The target, a bacterial HNH nuclease domain-containing protein, poses a problem of mixed chemistry. Its site combines helices bearing both positive and negative charges with loops rich in hydrophobic, proline and acidic residues. A binder must cover the greasy patches while giving nearby charges and backbone groups suitable partners.

Target sequence: MSASKRRRVLDIIATDNTFERTDFRGREVWLGKCLHCNAHLMVDLNGDPISRATIEHIIPRTHGGTDALENLGLACARCNQGKGSRHDPRYNKDARAQELVARLQARRRERWRIPEAPDSED

Starting binder, a 66-residue minibinder: QEISDEELEAEFREVFFRAMNAIQNGAPEADALLRKARRFADRYPQFRKHFRYLRNKARRARRERQ

A model of the two together, with the target as the first chain:
Amino acid sequence: MSASKRRRVLDIIATDNTFERTDFRGREVWLGKCLHCNAHLMVDLNGDPISRATIEHIIPRTHGGTDALENLGLACARCNQGKGSRHDPRYNKDARAQELVARLQARRRERWRIPEAPDSED
Amino acid sequence: QEISDEELEAEFREVFFRAMNAIQNGAPEADALLRKARRFADRYPQFRKHFRYLRNKARRARRERQ
Repeated sequence: MSASKRRRVLDIIATDNTFERTDFRGREVWLGKCLHCNAHLMVDLNGDPISRATIEHIIPRTHGGTDALENLGLACARCNQGKGSRHDPRYNKDARAQELVARLQARRRERWRIPEAPDSED
Repeated sequence: QEISDEELEAEFREVFFRAMNAIQNGAPEADALLRKARRFADRYPQFRKHFRYLRNKARRARRERQ
């Protein structure tokens, strides 16, 4: 995974209050929750997923979603595989899709935190 | 008169949220929000590193647009 992608994963973690440092088999990891289903996600301190976690765009880029942290979370592999209809060109007009987006936006906002240990370029 | 630490953090959390998203979206209010975050950090030292985090993100976003 590229360095910029790892940095983005770490920025998501830093601003998501479900992620805490914890010990797993003798090493420190980030343990937190999938944005969709709350299943536990595990990421190493360098930003590489240990459990198949992926970057989730709440509004897909194909439907105008940005790369801003308010539009990003981490999702487990199961939830990522189950969202195929989000690529449909008519996605933004579907009431069910709009309700899902609103729910995920609210959850991302609820999880939002000031980075607990901000260290980027200083 | 006392402002609780919880109330102060809640206020700064909102400023941080708005500033970060404006920076990353390239929104015109990004500079004003960054200045507001700076004023918090100048008055309340516990937010100084969070302001530096925002500033660094703003500098990175500018470089990546070039």

All structures and binding effects here are model predictions, and experiments might show something different. Each candidate is made from, and compared with, the best binder so far, called the parent sequence.

## Candidate 1

What follows from N25T in the binder's helix 1, with H50Y and Y53E in helix 3?

Prediction: Affinity falls sharply, and the model cannot place the binder reliably. In the parent sequence, Asn25 hydrogen-bonds to target Thr66, His50 to the backbone of target Pro115, and Tyr53 to target Asp11. Glu53 might repel that aspartate, but the three edits cannot be separated.

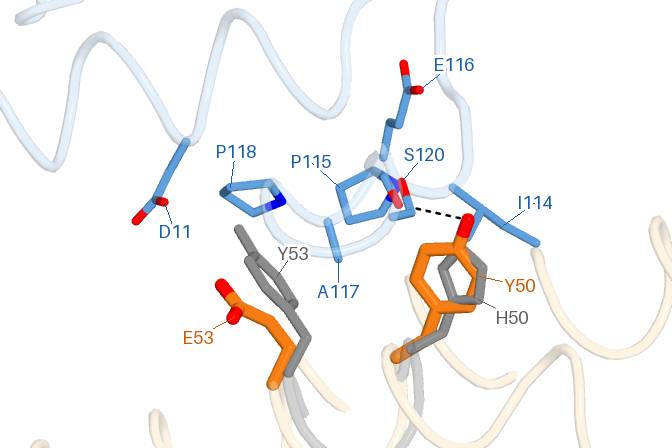
H50Y and Y53E near target Asp11, Ile114 and Pro115, with old side chains gray, new ones orange and target residues blue. These views use one predicted model apiece and draw its polar contacts as dashes; the description keeps to bonds found in a majority of the models.

## Candidate 2

Does R63A, which trims a helix 3 side chain, matter?

Prediction: Affinity is essentially unchanged. Neither arginine nor alanine keeps a lasting contact with the target, so the parent sequence stands.

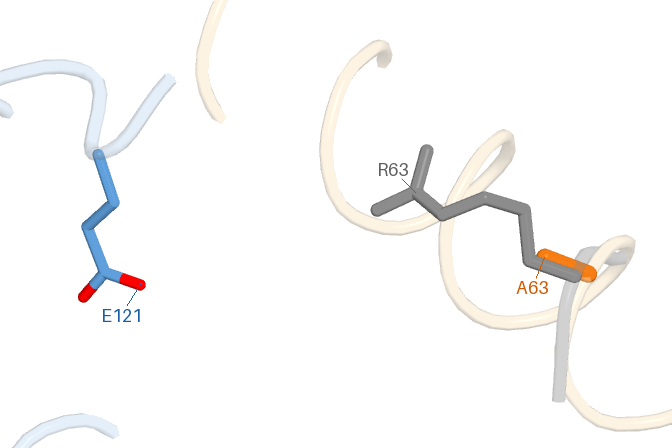
R63A beside target Glu121.

## Candidate 3

How does the binder fare with R13E, N25H and R52S?

Prediction: It is a much poorer predicted binder, with no dependable placement. Binder Arg13 packs against target Trp112 and Ile114 in the parent sequence, and a shorter, acidic glutamate may cover them badly. The Asn25 hydrogen bond is also at stake, while Arg52 has no steady partner.

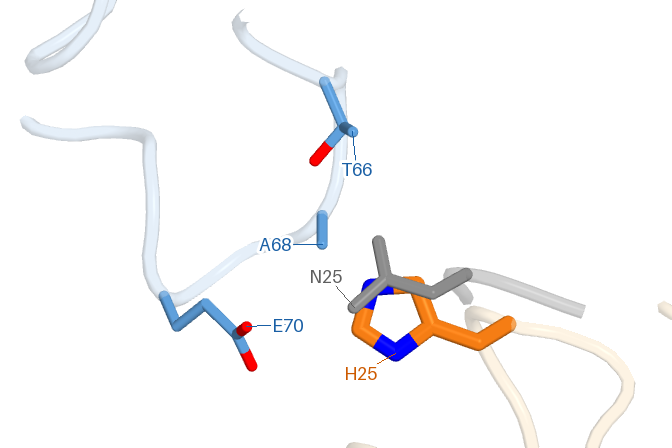
N25H near target Thr66, Ala68 and Glu70.

## Candidate 4

What does R13K, exchanging one long cation for another, do?

Prediction: Affinity holds about level, and the edit is not kept. Binder Lys13 preserves the packing on target Trp112 and Ile114, probably through its similar hydrocarbon stem, and adds a hydrogen bond to the Trp112 backbone.

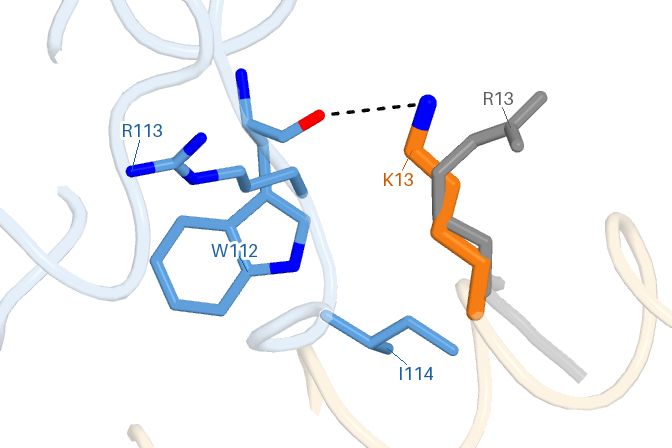
R13K against target Trp112, Arg113 and Ile114.

## Candidate 5

What happens when F16K and F17I in helix 1 accompany K57H?

Prediction: Affinity drops steeply, and the binding geometry becomes uncertain. The parent sequence's two phenylalanines together cover target Trp112, Ile114 and Pro115, while its Lys57 forms a salt bridge with target Asp11. Putting charge into that hydrophobic patch is plausibly costly, though no single edit is isolated.

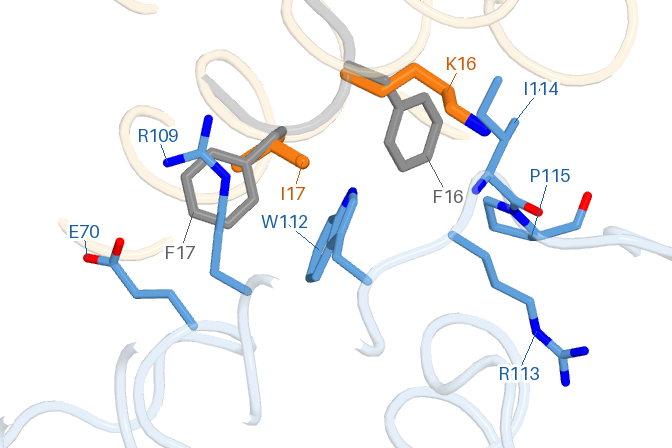
F16K and F17I, laid onto the earlier pose, near target Trp112, Ile114 and Pro115.

## Candidate 6

What is the effect of E14D, which shortens an acid in helix 1?

Prediction: This is a poorer predicted binder. Binder Glu14 forms a salt bridge with target Arg109 that aspartate may be too short to reach, but the candidate's placement is too uncertain to tell.

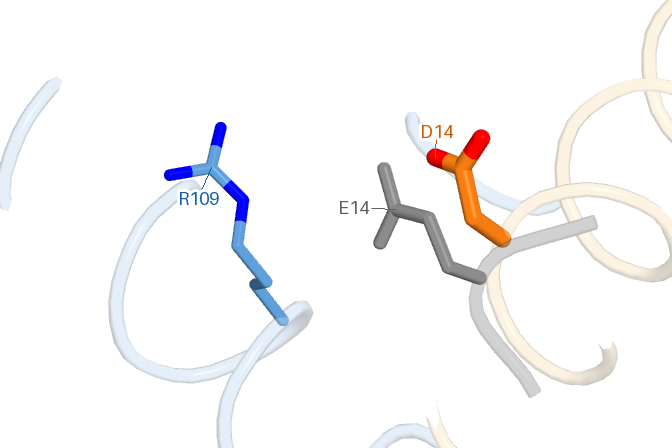
E14D beside target Arg109.

## Candidate 7

How do the neighboring edits K49R and H50Q work together?

Prediction: Affinity barely moves, and the parent sequence stays. The binder shifts: Arg49 forms salt bridges with target Glu116 and Asp119, and Gln50 packs on target Ile114 but lacks histidine's hydrogen bond to Pro115. Helix 1 loses contacts with target Trp112 and Arg109, so gains and losses may cancel.

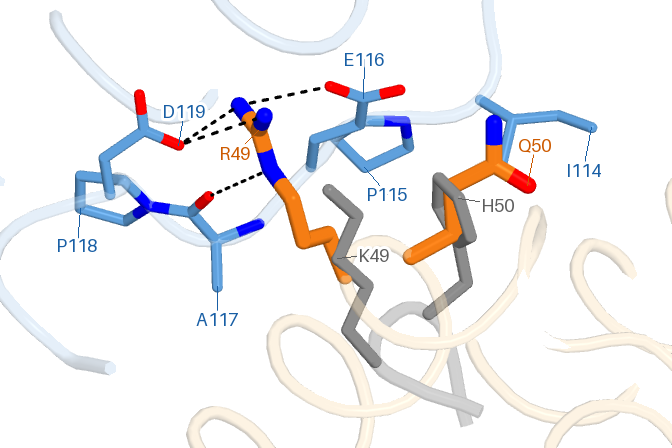
K49R and H50Q along target Ile114 to Asp119.

## Candidate 8

What comes of R60K, late in helix 3?

Prediction: The candidate is an equivalent predicted binder and is not adopted. Binder Lys60 gives up arginine's packing on target Arg7 but leaves the two positive charges close together.

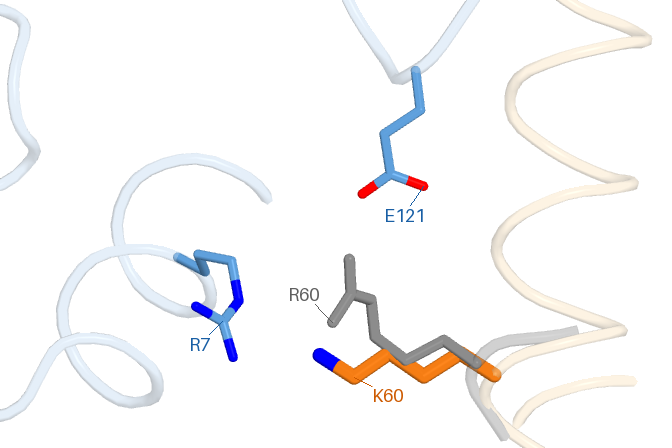
R60K with target Arg7 and Glu121.

## Candidate 9

What does N21L, replacing an amide with a hydrocarbon in helix 1, achieve?

Prediction: Affinity rises, making this the parent sequence. Binder Asn21 hydrogen-bonds to the backbone of target Glu70, whereas Leu21 only grazes target Ala68. The binder shifts, losing its salt bridge to target Arg109, while its Lys49 engages target Glu116, Ala117 and Asp119. The benefit probably comes from this repositioning rather than from leucine's own packing.

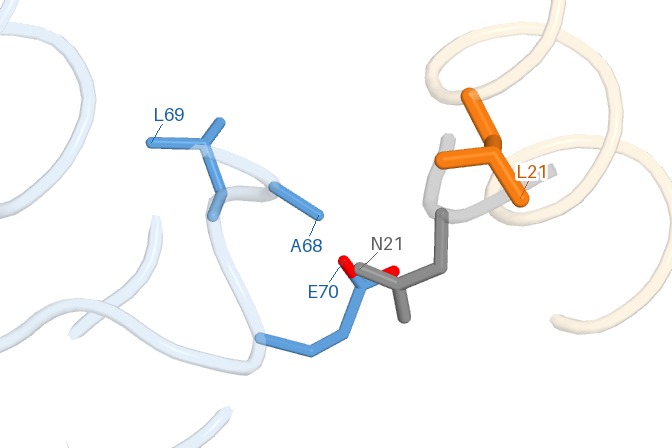
N21L near target Ala68, Leu69 and Glu70.

## Candidate 10

Where does Y53V, in helix 3, leave the binder?

Prediction: Affinity falls a long way, and no trustworthy arrangement emerges. Binder Tyr53 lies across target Pro115, Glu116 and Ala117 and hydrogen-bonds to Asp11. Valine has neither the broad ring nor the hydroxyl, and this lone edit suggests that the position needs a large side chain.

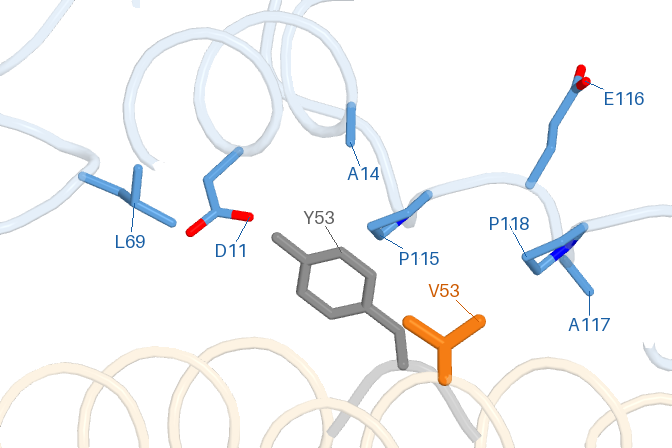
Y53V with target Asp11 and Pro115 to Pro118.

## Candidate 11

What if R13M, R55A and R59L remove three arginines?

Prediction: The result is a far poorer predicted binder of uncertain placement. In the parent sequence, Arg13 packs on target Ile114, Arg55 hydrogen-bonds to the backbone of target Asp122, and Arg59 brushes that residue. Losing positive charge near the target's acidic tail may contribute.

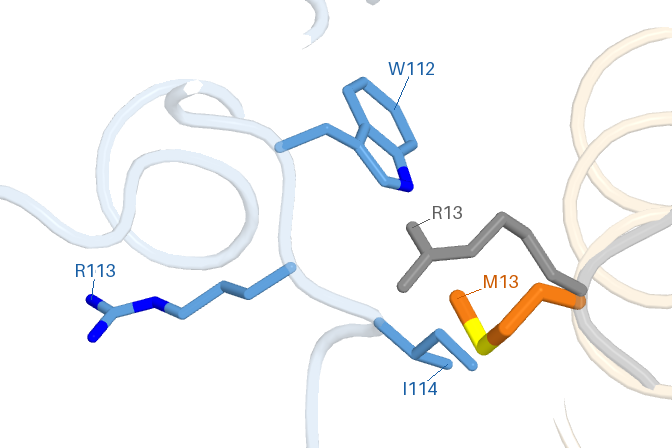
R13M, laid onto the earlier pose, near target Trp112 and Ile114.

## Candidate 12

How do F16L, K49R and N56Y combine?

Prediction: Affinity declines greatly, with no reliable model of the complex. Binder Phe16 packs on target Ile114 and Pro115, and Asn56 hydrogen-bonds to target Glu121. Since K49R is tolerated in candidate 7, the other two edits are likelier causes, although the parent sequence differs.

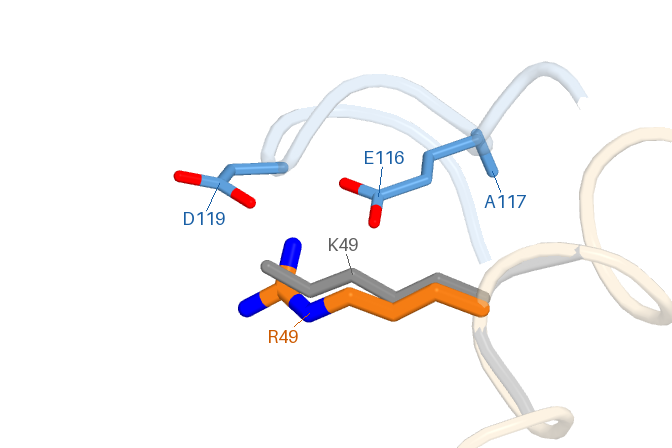
K49R, laid onto the earlier pose, near target Glu116, Ala117 and Asp119.

## Candidate 13

What results from R13K, L21D and N25F, all in helix 1?

Prediction: This is a much better predicted binder and becomes the parent sequence. Binder Lys13 keeps the packing on target Ile114. Where leucine scarcely made contact, Asp21 forms a salt bridge with target Arg8 and a hydrogen bond to the Leu69 backbone. Phe25 replaces an idle asparagine and packs on target Asp67.

Binder Phe17 and Met20 also gain packing on target Thr15 and Asp11 respectively, though Tyr53 loses its hydrogen bond. R13K alone is neutral earlier, so the other two edits probably drive the gain.

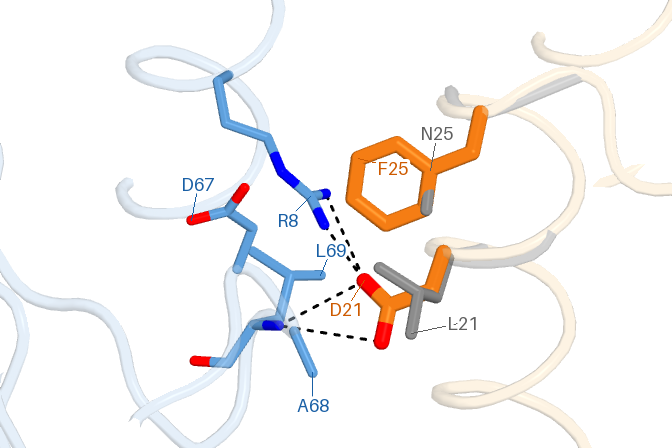
L21D and N25F, with the old binder laid onto the new pose, near target Arg8, Asp67, Ala68 and Leu69.

## Candidate 14

What do F12I, F16M and K57T change?

Prediction: Affinity falls heavily. Binder Ile12 and Met16 still touch target Ile114, and Met16 still reaches Pro115, but they may cover less than the rings do. Thr57 loses lysine's salt bridge to target Asp11, and binder His50 loses a hydrogen bond to the Ile114 backbone. Any of these could contribute.

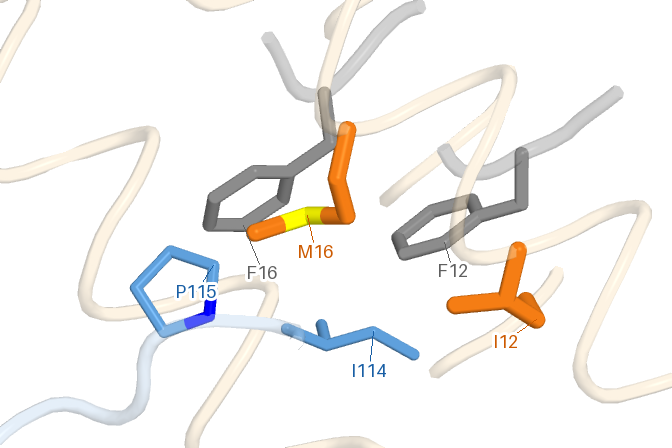
F12I and F16M against target Ile114 and Pro115.

## Candidate 15

How does K49R behave alongside H50F?

Prediction: The pair gives a far poorer predicted binder whose position is unresolved. Binder His50 hydrogen-bonds to the backbone of target Ile114 and Pro115, which phenylalanine's ring cannot do. Candidate 7 tolerates Arg49 with polar Gln50, so suspicion falls on Phe50.

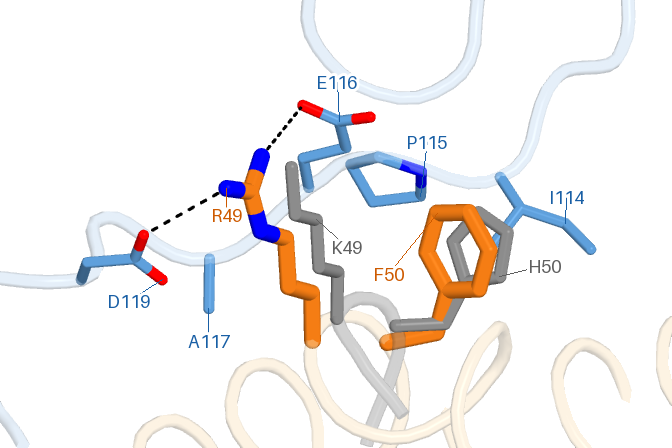
K49R and H50F along target Ile114 to Asp119.

## Candidate 16

What follows from the charge reversal E64K near the binder's end?

Prediction: Affinity falls. Binder Glu64 forms a salt bridge with target Arg7, whereas Lys64 has no lasting partner and may be repelled. Binder Asp21 also moves close to the like-charged target Glu70.

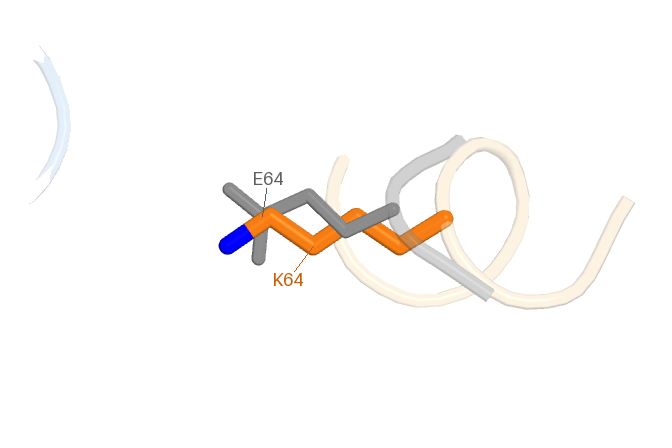
E64K, with the old binder laid onto the new pose and no target residue close enough to draw.

## Candidate 17

How does the binder respond to Q24R in helix 1 and K57Y in helix 3?

Prediction: Affinity rises, and both edits enter the parent sequence. Binder Gln24 only packs on target Arg8. Arg24, despite sitting near that positive charge, forms a salt bridge with target Asp11, hydrogen-bonds to the Asp67 backbone and packs on Leu69. Tyr57 trades lysine's salt bridge for a hydrogen bond and packing on the same Asp11. The two edits may complement each other, but neither is tested alone.

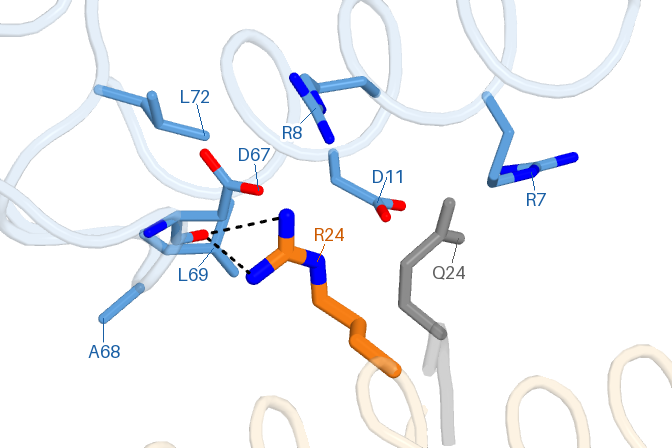
Q24R among target Arg8, Asp11, Asp67 and Leu69.

## Candidate 18

Does E9R, a charge reversal early in helix 1, make a difference?

Prediction: Affinity stays about the same, and the edit is dropped. Either side chain merely skims target Ile114.

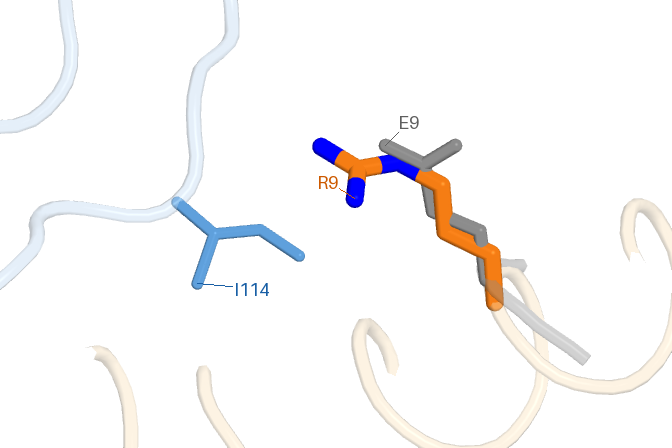
E9R beside target Ile114.

## What the site asks of a binder

The best design is candidate 17, a far better predicted binder than the start, with a confidently modelled interface. It carries R13K, N21D, Q24R, N25F and K57Y.

Final binder: QEISDEELEAEFKEVFFRAMDAIRFGAPEADALLRKARRFADRYPQFRKHFRYLRNYARRARRERQ

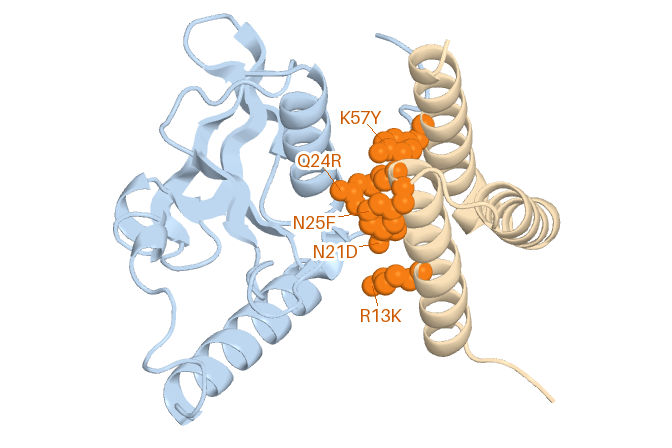
The final complex, with the target pale blue, the binder pale orange and side chains that differ from the start as orange spheres.

The predictions favor aromatic binder residues at 12, 16 and 17, with a long cation at 13, covering target Trp112 to Pro115. Farther along that loop, they favor a cation at binder position 49, a polar hydrogen-bonding side chain at 50 and tyrosine at 53. On the other side of the site, binder Met20, Asp21, Arg24 and Phe25 engage target Asp67 to Leu69, while Arg24 and Tyr57 share target Asp11.

The predictions argue against shrinking binder Tyr53, shortening Glu14 in the starting pose, or reversing the charge of Glu64. Replacing the helix 1 phenylalanines or putting a bulkier ring at position 50 also looks unfavorable, though that evidence comes only from combined edits. Binder positions 9, 60 and 63 tolerate the substitutions tried, with no predicted gain.